A proline in a loop between two helical stretches marks this site on 50S ribosomal protein L14e from Bacillota. Around it lie alanines and leucines, with acidic residues to one side. The binder is a nanobody.

Target sequence: MEEYIGRIARSKAGRDKGGRFAIVGRADEAHVLIADGEAHRLAKPKKKKLMHLAFERARVEDIEALLALPGGVADAALRKALGQKEEGGIACPNQM

Starting nanobody: QVQLVESGGGLAQAGGSLRLSCAASGRTFSVALYAWFRQPPGKEREFVAAGSGRGSITYYADSVKGRFTISRDNAKNTVYLQMNSLKPEDTAVYYCAAREATYRYNSDDYYYWGQGTQVTVSS

The two are predicted to dock like this:
């Protein structure tokens, strides 16, 4: 079981500092793969040290299904999932 | 090997409704995603809708949001596409597709495909 896959984290370091990402893979004991569907798309996720990430309680729901979407759709779905965090309002209730 | 069989296509008038079915059979596997694609005349195949294997999450192309609904009946291993408020531009061959669960993204991942069912919407 990949405990980290589907978790959301913010980068604490580097050019990605402050950015919000989903964990989409495990590279090794100390590194994961991150993507946001924009700067780091799912076809080319970025390797990141775990110690450089601050994990949120929120997760991407049903990450396995998201990763199975067609390429452009998957990146768009990821951007939407990452953009719906606490942006000063209630998430749109008409989506399932 | 998994087989997908579409049904429910046909002729509809603009504003009307159709319900497509996709029955899955064959050896069991963990389905991560059921999807509907369509190919309009003279155009490339395009994504329409997808639902997770668990049924908890759905995704729709912008052109069909609010008009089409994907759903599933786990007991029957069947996925549905309810198409309401049909428009002539919905005319296409509709394909059911499915993918196995995966923990990694791969743009070359294989879909299982149905043979397709024709939907024609007249004005």
């Amino acid at each position: 079981m990949e405990e980290y896959i589907g978790r959301i984290a913010r980068s604490k370091a580097g050019r990605d500092k402050g950015g919000r990402f989903a964990i989409v893979g495990r590279a090794d004991e100390a590194h994961v793969l991150i993507a946001d569907g924009e700067a780091h798309r799912l076809a080319k996720p970025k390797k990141k040290k775990l110690m450089h990430l601050a994990f949120e309680r929120a997760r991407v729901e049903d990450i396995e299904a998201l990763l199975a979407l067609p390429g452009g759709v998957a990146d768009a779905a990821l951007r939407k999932a990452l953009g719906q965090k606490e942006e000063g309002g209630i998430a749109c209730p008409n989506q399932m | 090997q998994v087989q997908l069989v579409e049904s429910g296509g046909g002729l509809a008038q603009a504003g009307g409704s159709l319900r497509l079915s996709c029955a899955a059979s064959g050896r069991t596997f963990s389905v991560a995603l059921y999807a509907w694609f369509r190919q309009p005349p003279g155009k490339e195949r395009e994504f329409v809708a997808a639902g997770s294997g668990r049924g908890s999450i759905t995704y729709y192309a912008d052109s069909v949001k609010g008009r089409f609904t994907i759903s599933r009946d786990n007991a029957k291993n069947t996925v549905y596409l309810q198409m309401n408020s049909l428009k002539p531009e919905d005319t296409a061959v509709y394909y059911c597709a499915a993918r196995e669960a995966t923990y990694r993204y791969n743009s070359d991942d294989y879909y299982y495909w149905g043979q397709g069912t024709q939907v024609t919407v007249s004005s």

Nothing here is measured in a laboratory: structures and outcomes alike are computed. Numbering runs sequentially along each chain rather than by an antibody scheme, and residues are the binder's unless marked as the target's.

At the start, framework residues Phe37 and Phe47 rest against target Pro70, and Leu33 of CDR1 covers target Ala65, Ala68 and Leu69. Each trial modifies the best design so far, called the baseline.

The first trial puts leucine in place of Arg54, asparagine in place of Tyr103 and leucine in place of Tyr111, and is predicted to perform far worse than the baseline. Originally, Arg54 in CDR2 forms a salt bridge with target Glu64, while in CDR3 Tyr103 touches target Ile5 and Glu64, and Tyr111 hydrogen-bonds to the backbone of target Ala68. The variant cannot be placed reliably, and no single substitution can be blamed.

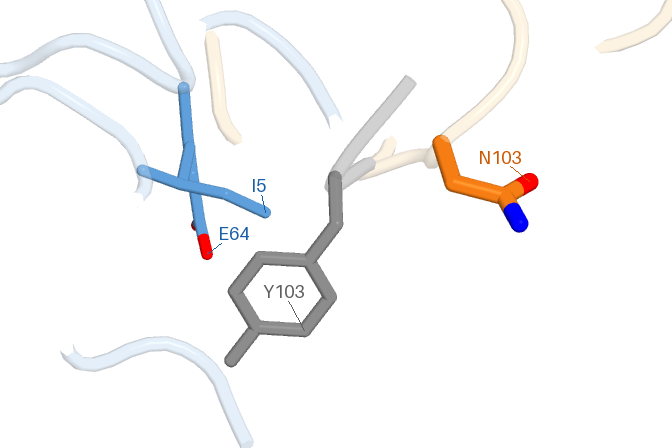
Asparagine (orange) in place of Tyr103 (gray), with target Ile5 and Glu64 (blue). Each close-up shows one of several predicted models, with close polar atoms joined by dashes; the text follows the consensus of the predictions, so the two can differ.

The predicted effect of glycine in place of Tyr110 is an improvement in binding. Neither residue at this CDR3 position holds a target contact, and Ser56 and Ile57 lose theirs with target Asp62, so the contacts leave the gain unexplained. Gly110 joins the baseline.

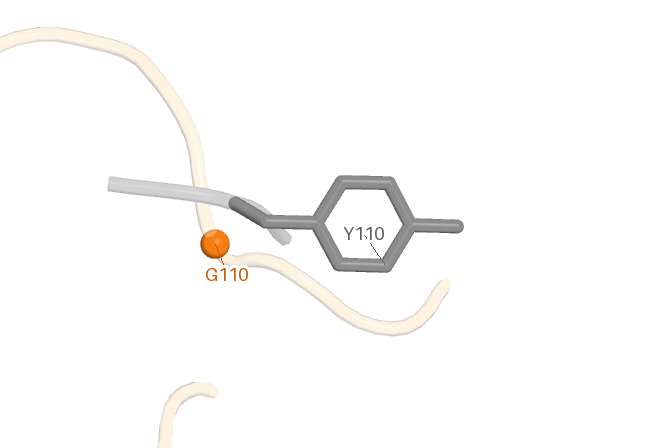
Glycine in place of Tyr110, with no target residue near enough to draw.

Judged against the new baseline, alanine in place of Tyr111 diminishes predicted binding. The hydrogen bond to target Ala68 disappears, and alanine makes no lasting contact. A methyl group is probably too short to reach the target from here.

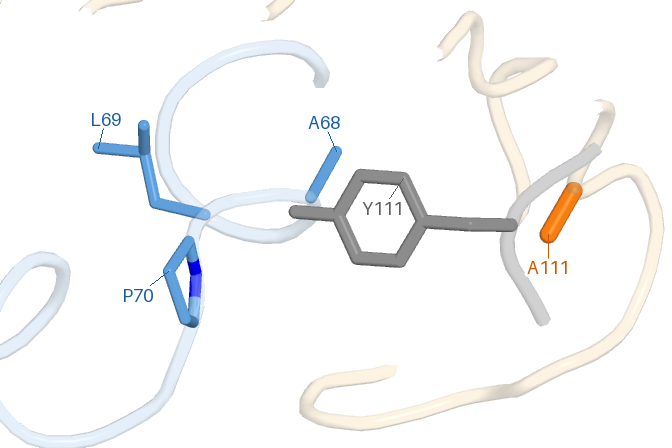
Alanine in place of Tyr111, with target Ala68, Leu69 and Pro70.

A binder carrying asparagine in place of Tyr59 is expected to underperform the baseline. This CDR2 tyrosine lies against target Leu69 and Ala77, whereas asparagine meets target Val73 instead. A small polar amide seems a poor cover for this nonpolar patch.

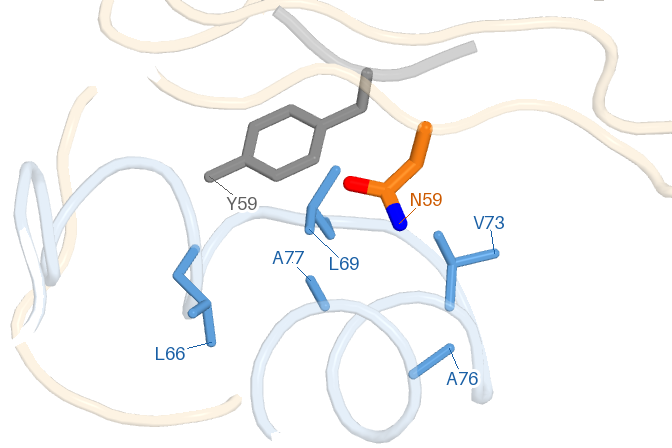
Asparagine in place of Tyr59, with target Leu69, Val73 and Ala77.

Next comes phenylalanine in place of Tyr59: computed binding worsens. The ring still meets target Leu69 and Ala77, and CDR2 gains contacts with target Asp62, while Ala32 leaves target Glu64. The tyrosine hydroxyl appears to matter, though no hydrogen bond is seen to explain why.

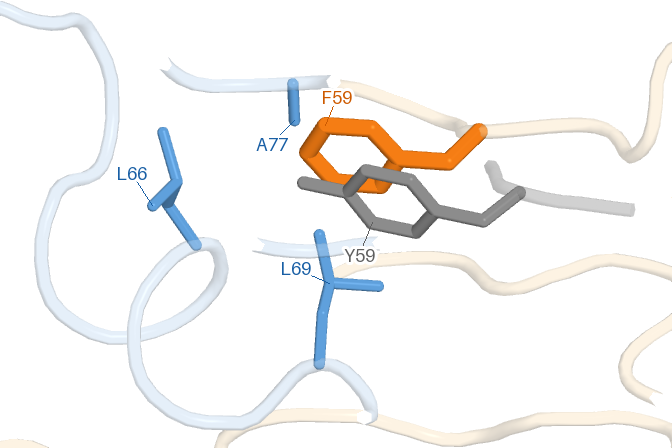
Phenylalanine in place of Tyr59, with target Leu66, Leu69 and Ala77.

With aspartate in place of Ser52, phenylalanine in place of Tyr59 and glutamate in place of Tyr103, predicted binding falls far below the baseline. Position 52 in CDR2 loses its hydrogen bond to target Asp62, position 103 lets go of target Ile5 and Glu64, and Phe59 settles against target Ala65, Leu66 and Leu69. The acidic patch plausibly repels the two new carboxylates, although Phe59 is already unfavorable alone.

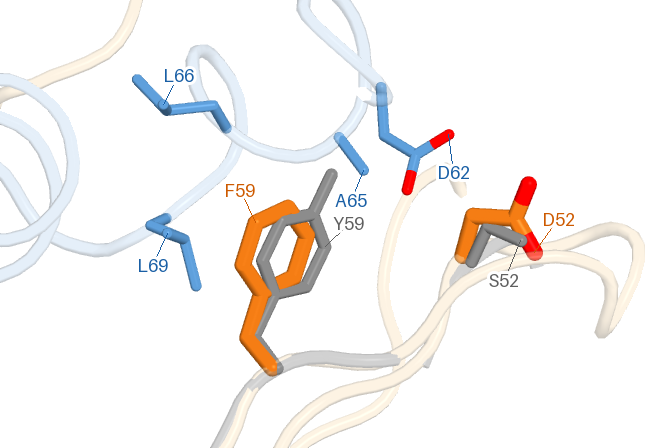
Phenylalanine in place of Tyr59 and aspartate in place of Ser52, with target Asp62, Ala65, Leu66 and Leu69, the old binder overlaid on the new pose.

The variant with serine in place of Ala32 is predicted to perform worse than the baseline. This CDR1 alanine sits against target Glu64, which serine only grazes, and Tyr105 loses its hydrogen bond to the backbone of target Gly71. The added hydroxyl may disturb a close fit.

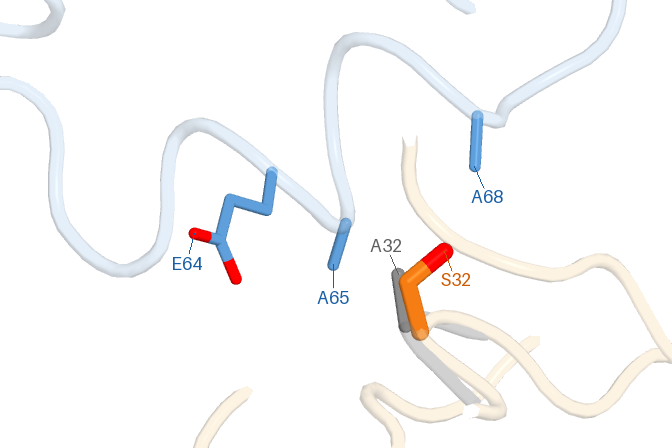
Serine in place of Ala32, with target Glu64, Ala65 and Ala68.

The computed effect of lysine in place of Arg99, glycine in place of Ser107 and phenylalanine in place of Tyr111, all in CDR3, is improved binding. Lys99 preserves arginine's packing and hydrogen bond at target Ala68, and Gly107, like serine, only brushes the target loop. Phe111 trades the bond to target Ala68 for contact with target Pro70, and aromatic rings generally suit proline. Asp108 also gains a hydrogen bond to the backbone of target Gly71. All three substitutions are kept, though none can be credited individually.

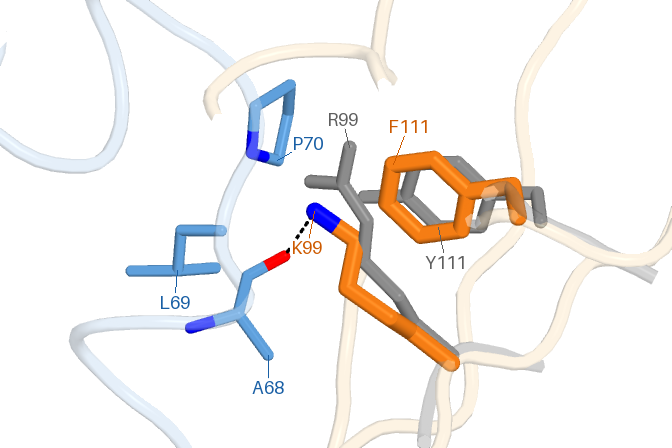
Lysine in place of Arg99 and phenylalanine in place of Tyr111, with target Ala68, Leu69 and Pro70.

Judged against this baseline, tyrosine in place of Gly107 greatly diminishes predicted binding. Glycine skims target residues 68 to 71, but tyrosine finds no stable partner. The binder shifts, and Ser56, Lys99 and Tyr103 lose hydrogen bonds, suggesting that the previous arrangement has no room for the ring.

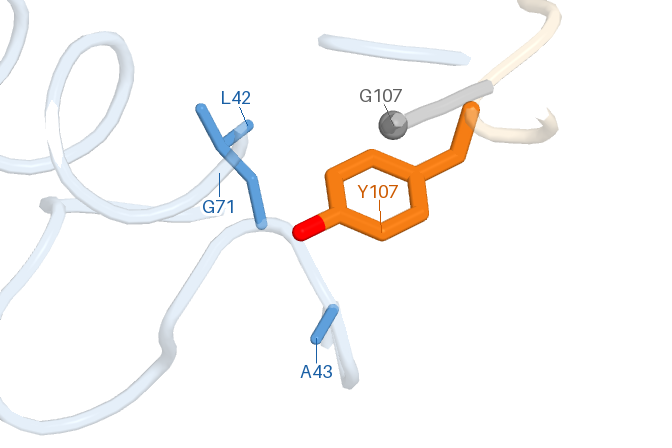
Tyrosine in place of Gly107, with target Leu42, Ala43 and Gly71, the old binder overlaid on the new pose.

Carrying glutamine in place of Ser52, the binder is expected to underperform the baseline. Glutamine touches target Asp62 without reproducing serine's hydrogen bond. Ser56 loses its bond there too, and Tyr103 parts from target Glu64. The longer side chain probably overshoots the geometry serine provides.

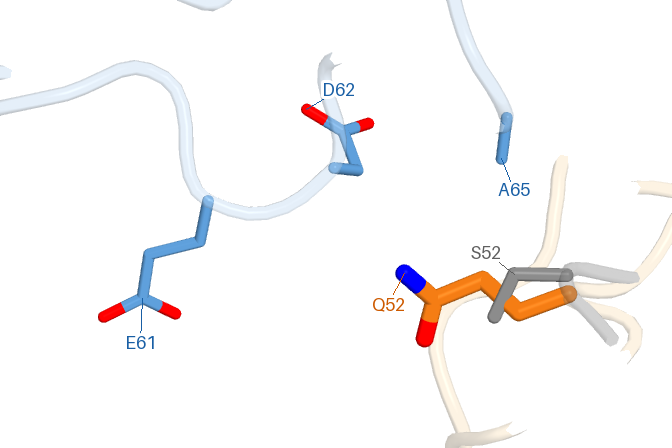
Glutamine in place of Ser52, with target Glu61, Asp62 and Ala65.

The next trial puts serine in place of Ile57: modelled binding improves. In the baseline, this CDR2 isoleucine hardly reaches target Asp62 and Pro93. Serine nestles against that aspartate and hydrogen-bonds to it through both side chain and backbone, while Ser56 gives up its own bond. A small donor apparently suits the carboxylate better than a hydrocarbon does. Ser57 is carried forward.

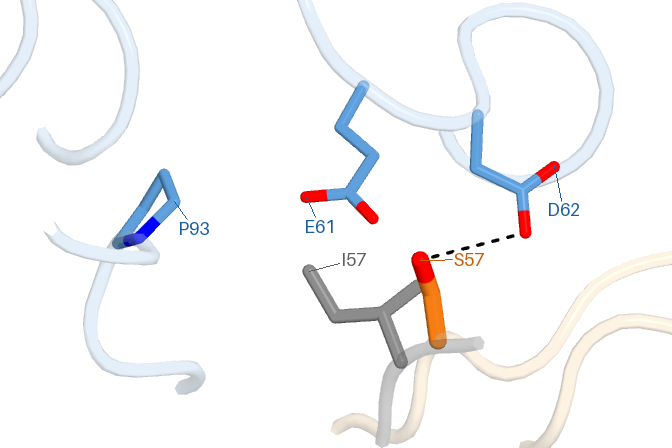
Serine in place of Ile57, with target Glu61, Asp62 and Pro93.

With isoleucine in place of Arg54, proline in place of Ser56 and isoleucine in place of Phe111, the binder is predicted to underperform the baseline by a wide margin. Ile54 touches target Glu64 but cannot form the salt bridge, Ile111 loses target Pro70, and Asp108 loses its bond to target Gly71. Position 56 remains peripheral. Any of these losses, or proline's rigidity, could contribute.

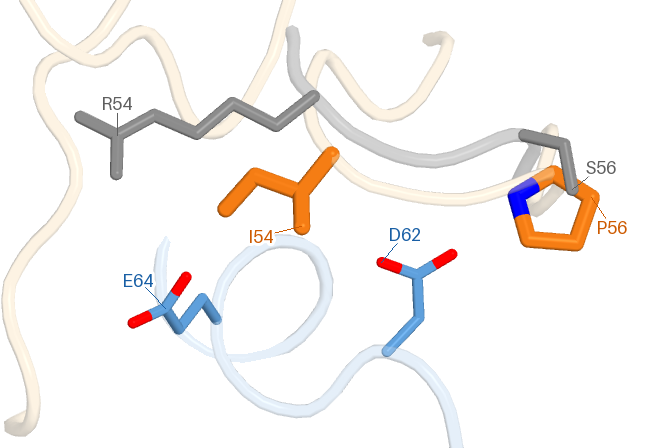
Isoleucine in place of Arg54 and proline in place of Ser56, with target Asp62 and Glu64.

The variant with asparagine in place of Tyr105 performs worse than the baseline in the prediction. This CDR3 tyrosine spans target Leu42, Ala43, Leu67 and Ala74 and hydrogen-bonds to the backbone of target Gly71. Asparagine retains none of this, presumably lacking both the reach and the nonpolar surface.

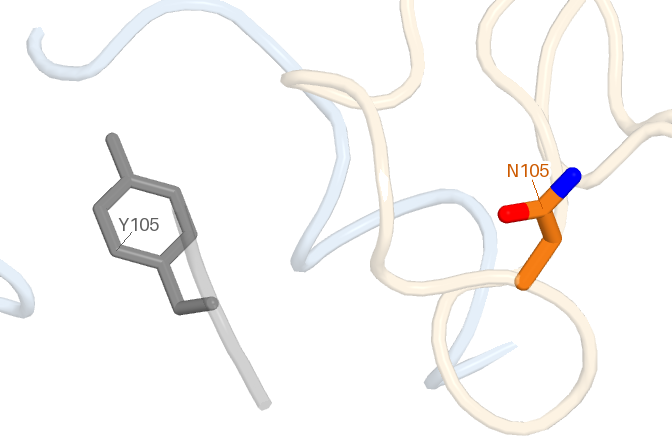
Asparagine in place of Tyr105, the old binder overlaid on the new pose, with no target residue near enough to draw.

The predicted effect of leucine in place of Gly107 is a reduction in binding. Glycine's light touch on the target loop vanishes, Tyr105 leaves target Leu42, and Arg54 and Ala101 lose packing against target Glu64. As with tyrosine here, bulk seems to unsettle other contacts.

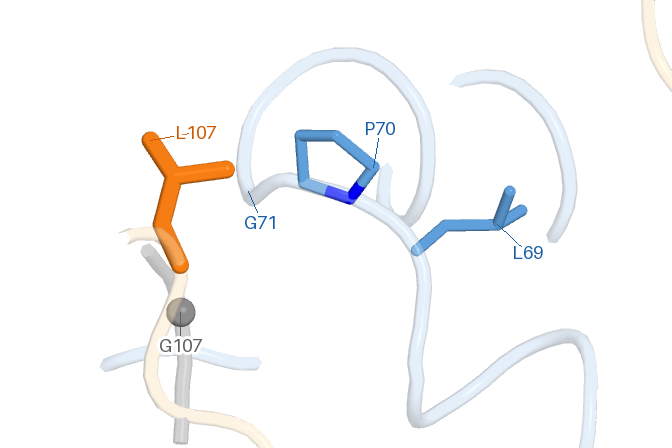
Leucine in place of Gly107, with target Leu69, Pro70 and Gly71.

Judged against the baseline, lysine in place of Leu33, phenylalanine in place of Ser56 and arginine in place of Thr58 sharply diminish predicted binding. No dependable model of the complex emerges. Ser56 and Thr58 have little or no contact to lose, so a charge on Leu33's nonpolar patch is a reasonable suspect, though untested alone.

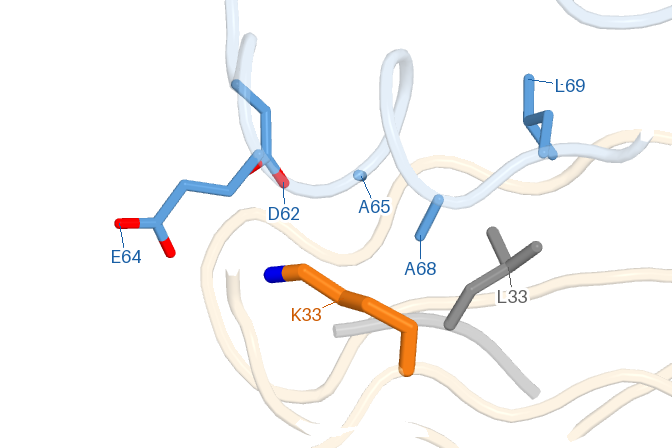
Lysine in place of Leu33, with target Ala65, Ala68 and Leu69.

A binder carrying lysine in place of Gly55 roughly matches the baseline in predicted binding. Where this CDR2 glycine scarcely meets target Asp62, lysine lies against it and hydrogen-bonds to the backbone of target Glu61. Ser57 loses its backbone hydrogen bond with target Asp62, perhaps cancelling the gain. Gly55 stays.

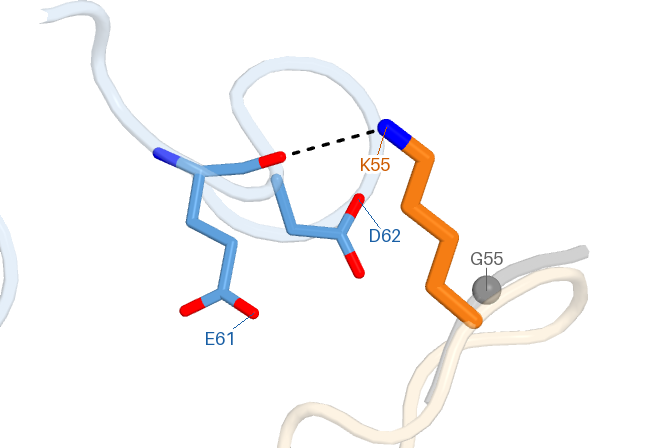
Lysine in place of Gly55, with target Glu61 and Asp62.

Next come tyrosine in place of Leu33, arginine in place of Tyr59 and phenylalanine in place of Tyr103: computed binding worsens greatly. In the baseline, Leu33 and Tyr59 both touch target Leu69, while Tyr103 only skirts target Ile5 and Val24. Added bulk and charge around that leucine may be responsible, but the variant's placement is too uncertain to tell.

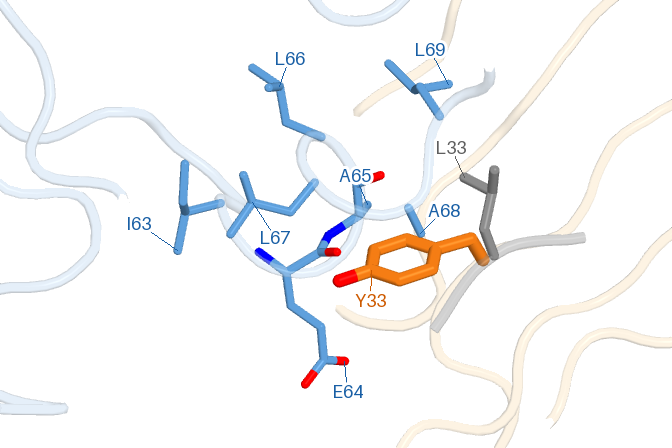
Tyrosine in place of Leu33, with target residues 63 to 69, the variant overlaid on the earlier design's pose.

The best design carries Ser57, Lys99, Gly107, Gly110 and Phe111. It is predicted to bind far better than the starting nanobody, with a confidently modelled interface.

Final nanobody: QVQLVESGGGLAQAGGSLRLSCAASGRTFSVALYAWFRQPPGKEREFVAAGSGRGSSTYYADSVKGRFTISRDNAKNTVYLQMNSLKPEDTAVYYCAAKEATYRYNGDDGFYWGQGTQVTVSS

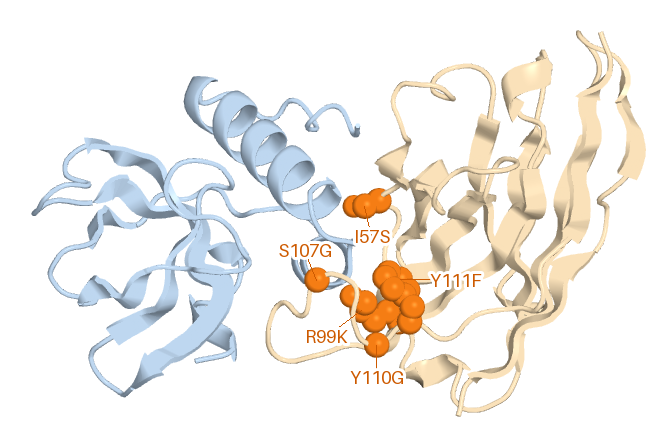
The final complex, with the target pale blue, the binder pale orange and side chains that differ from the start as orange spheres.

The predictions favor a binder that covers the target's nonpolar surface with Leu33, Tyr59 and Tyr105 and surrounds target Pro70 with aromatic rings at 37, 47 and 111, although the framework pair is never varied. Lys99, Tyr105 and Asp108 supply hydrogen bonds to the target backbone. At the acidic edge, the favored arrangement has short serines at 52 and 57 for target Asp62, with positively charged Arg54 and small Ala32 beside target Glu64. Glycine is favored at 107 and, for unclear reasons, at 110. The predictions argue against bulk at 107, a longer side chain at 52, removing the hydroxyl at 59 and shrinking 59, 105 or 111. More tentatively, from combined substitutions, they discourage charge or extra bulk at 33 and new carboxylates facing the target's own.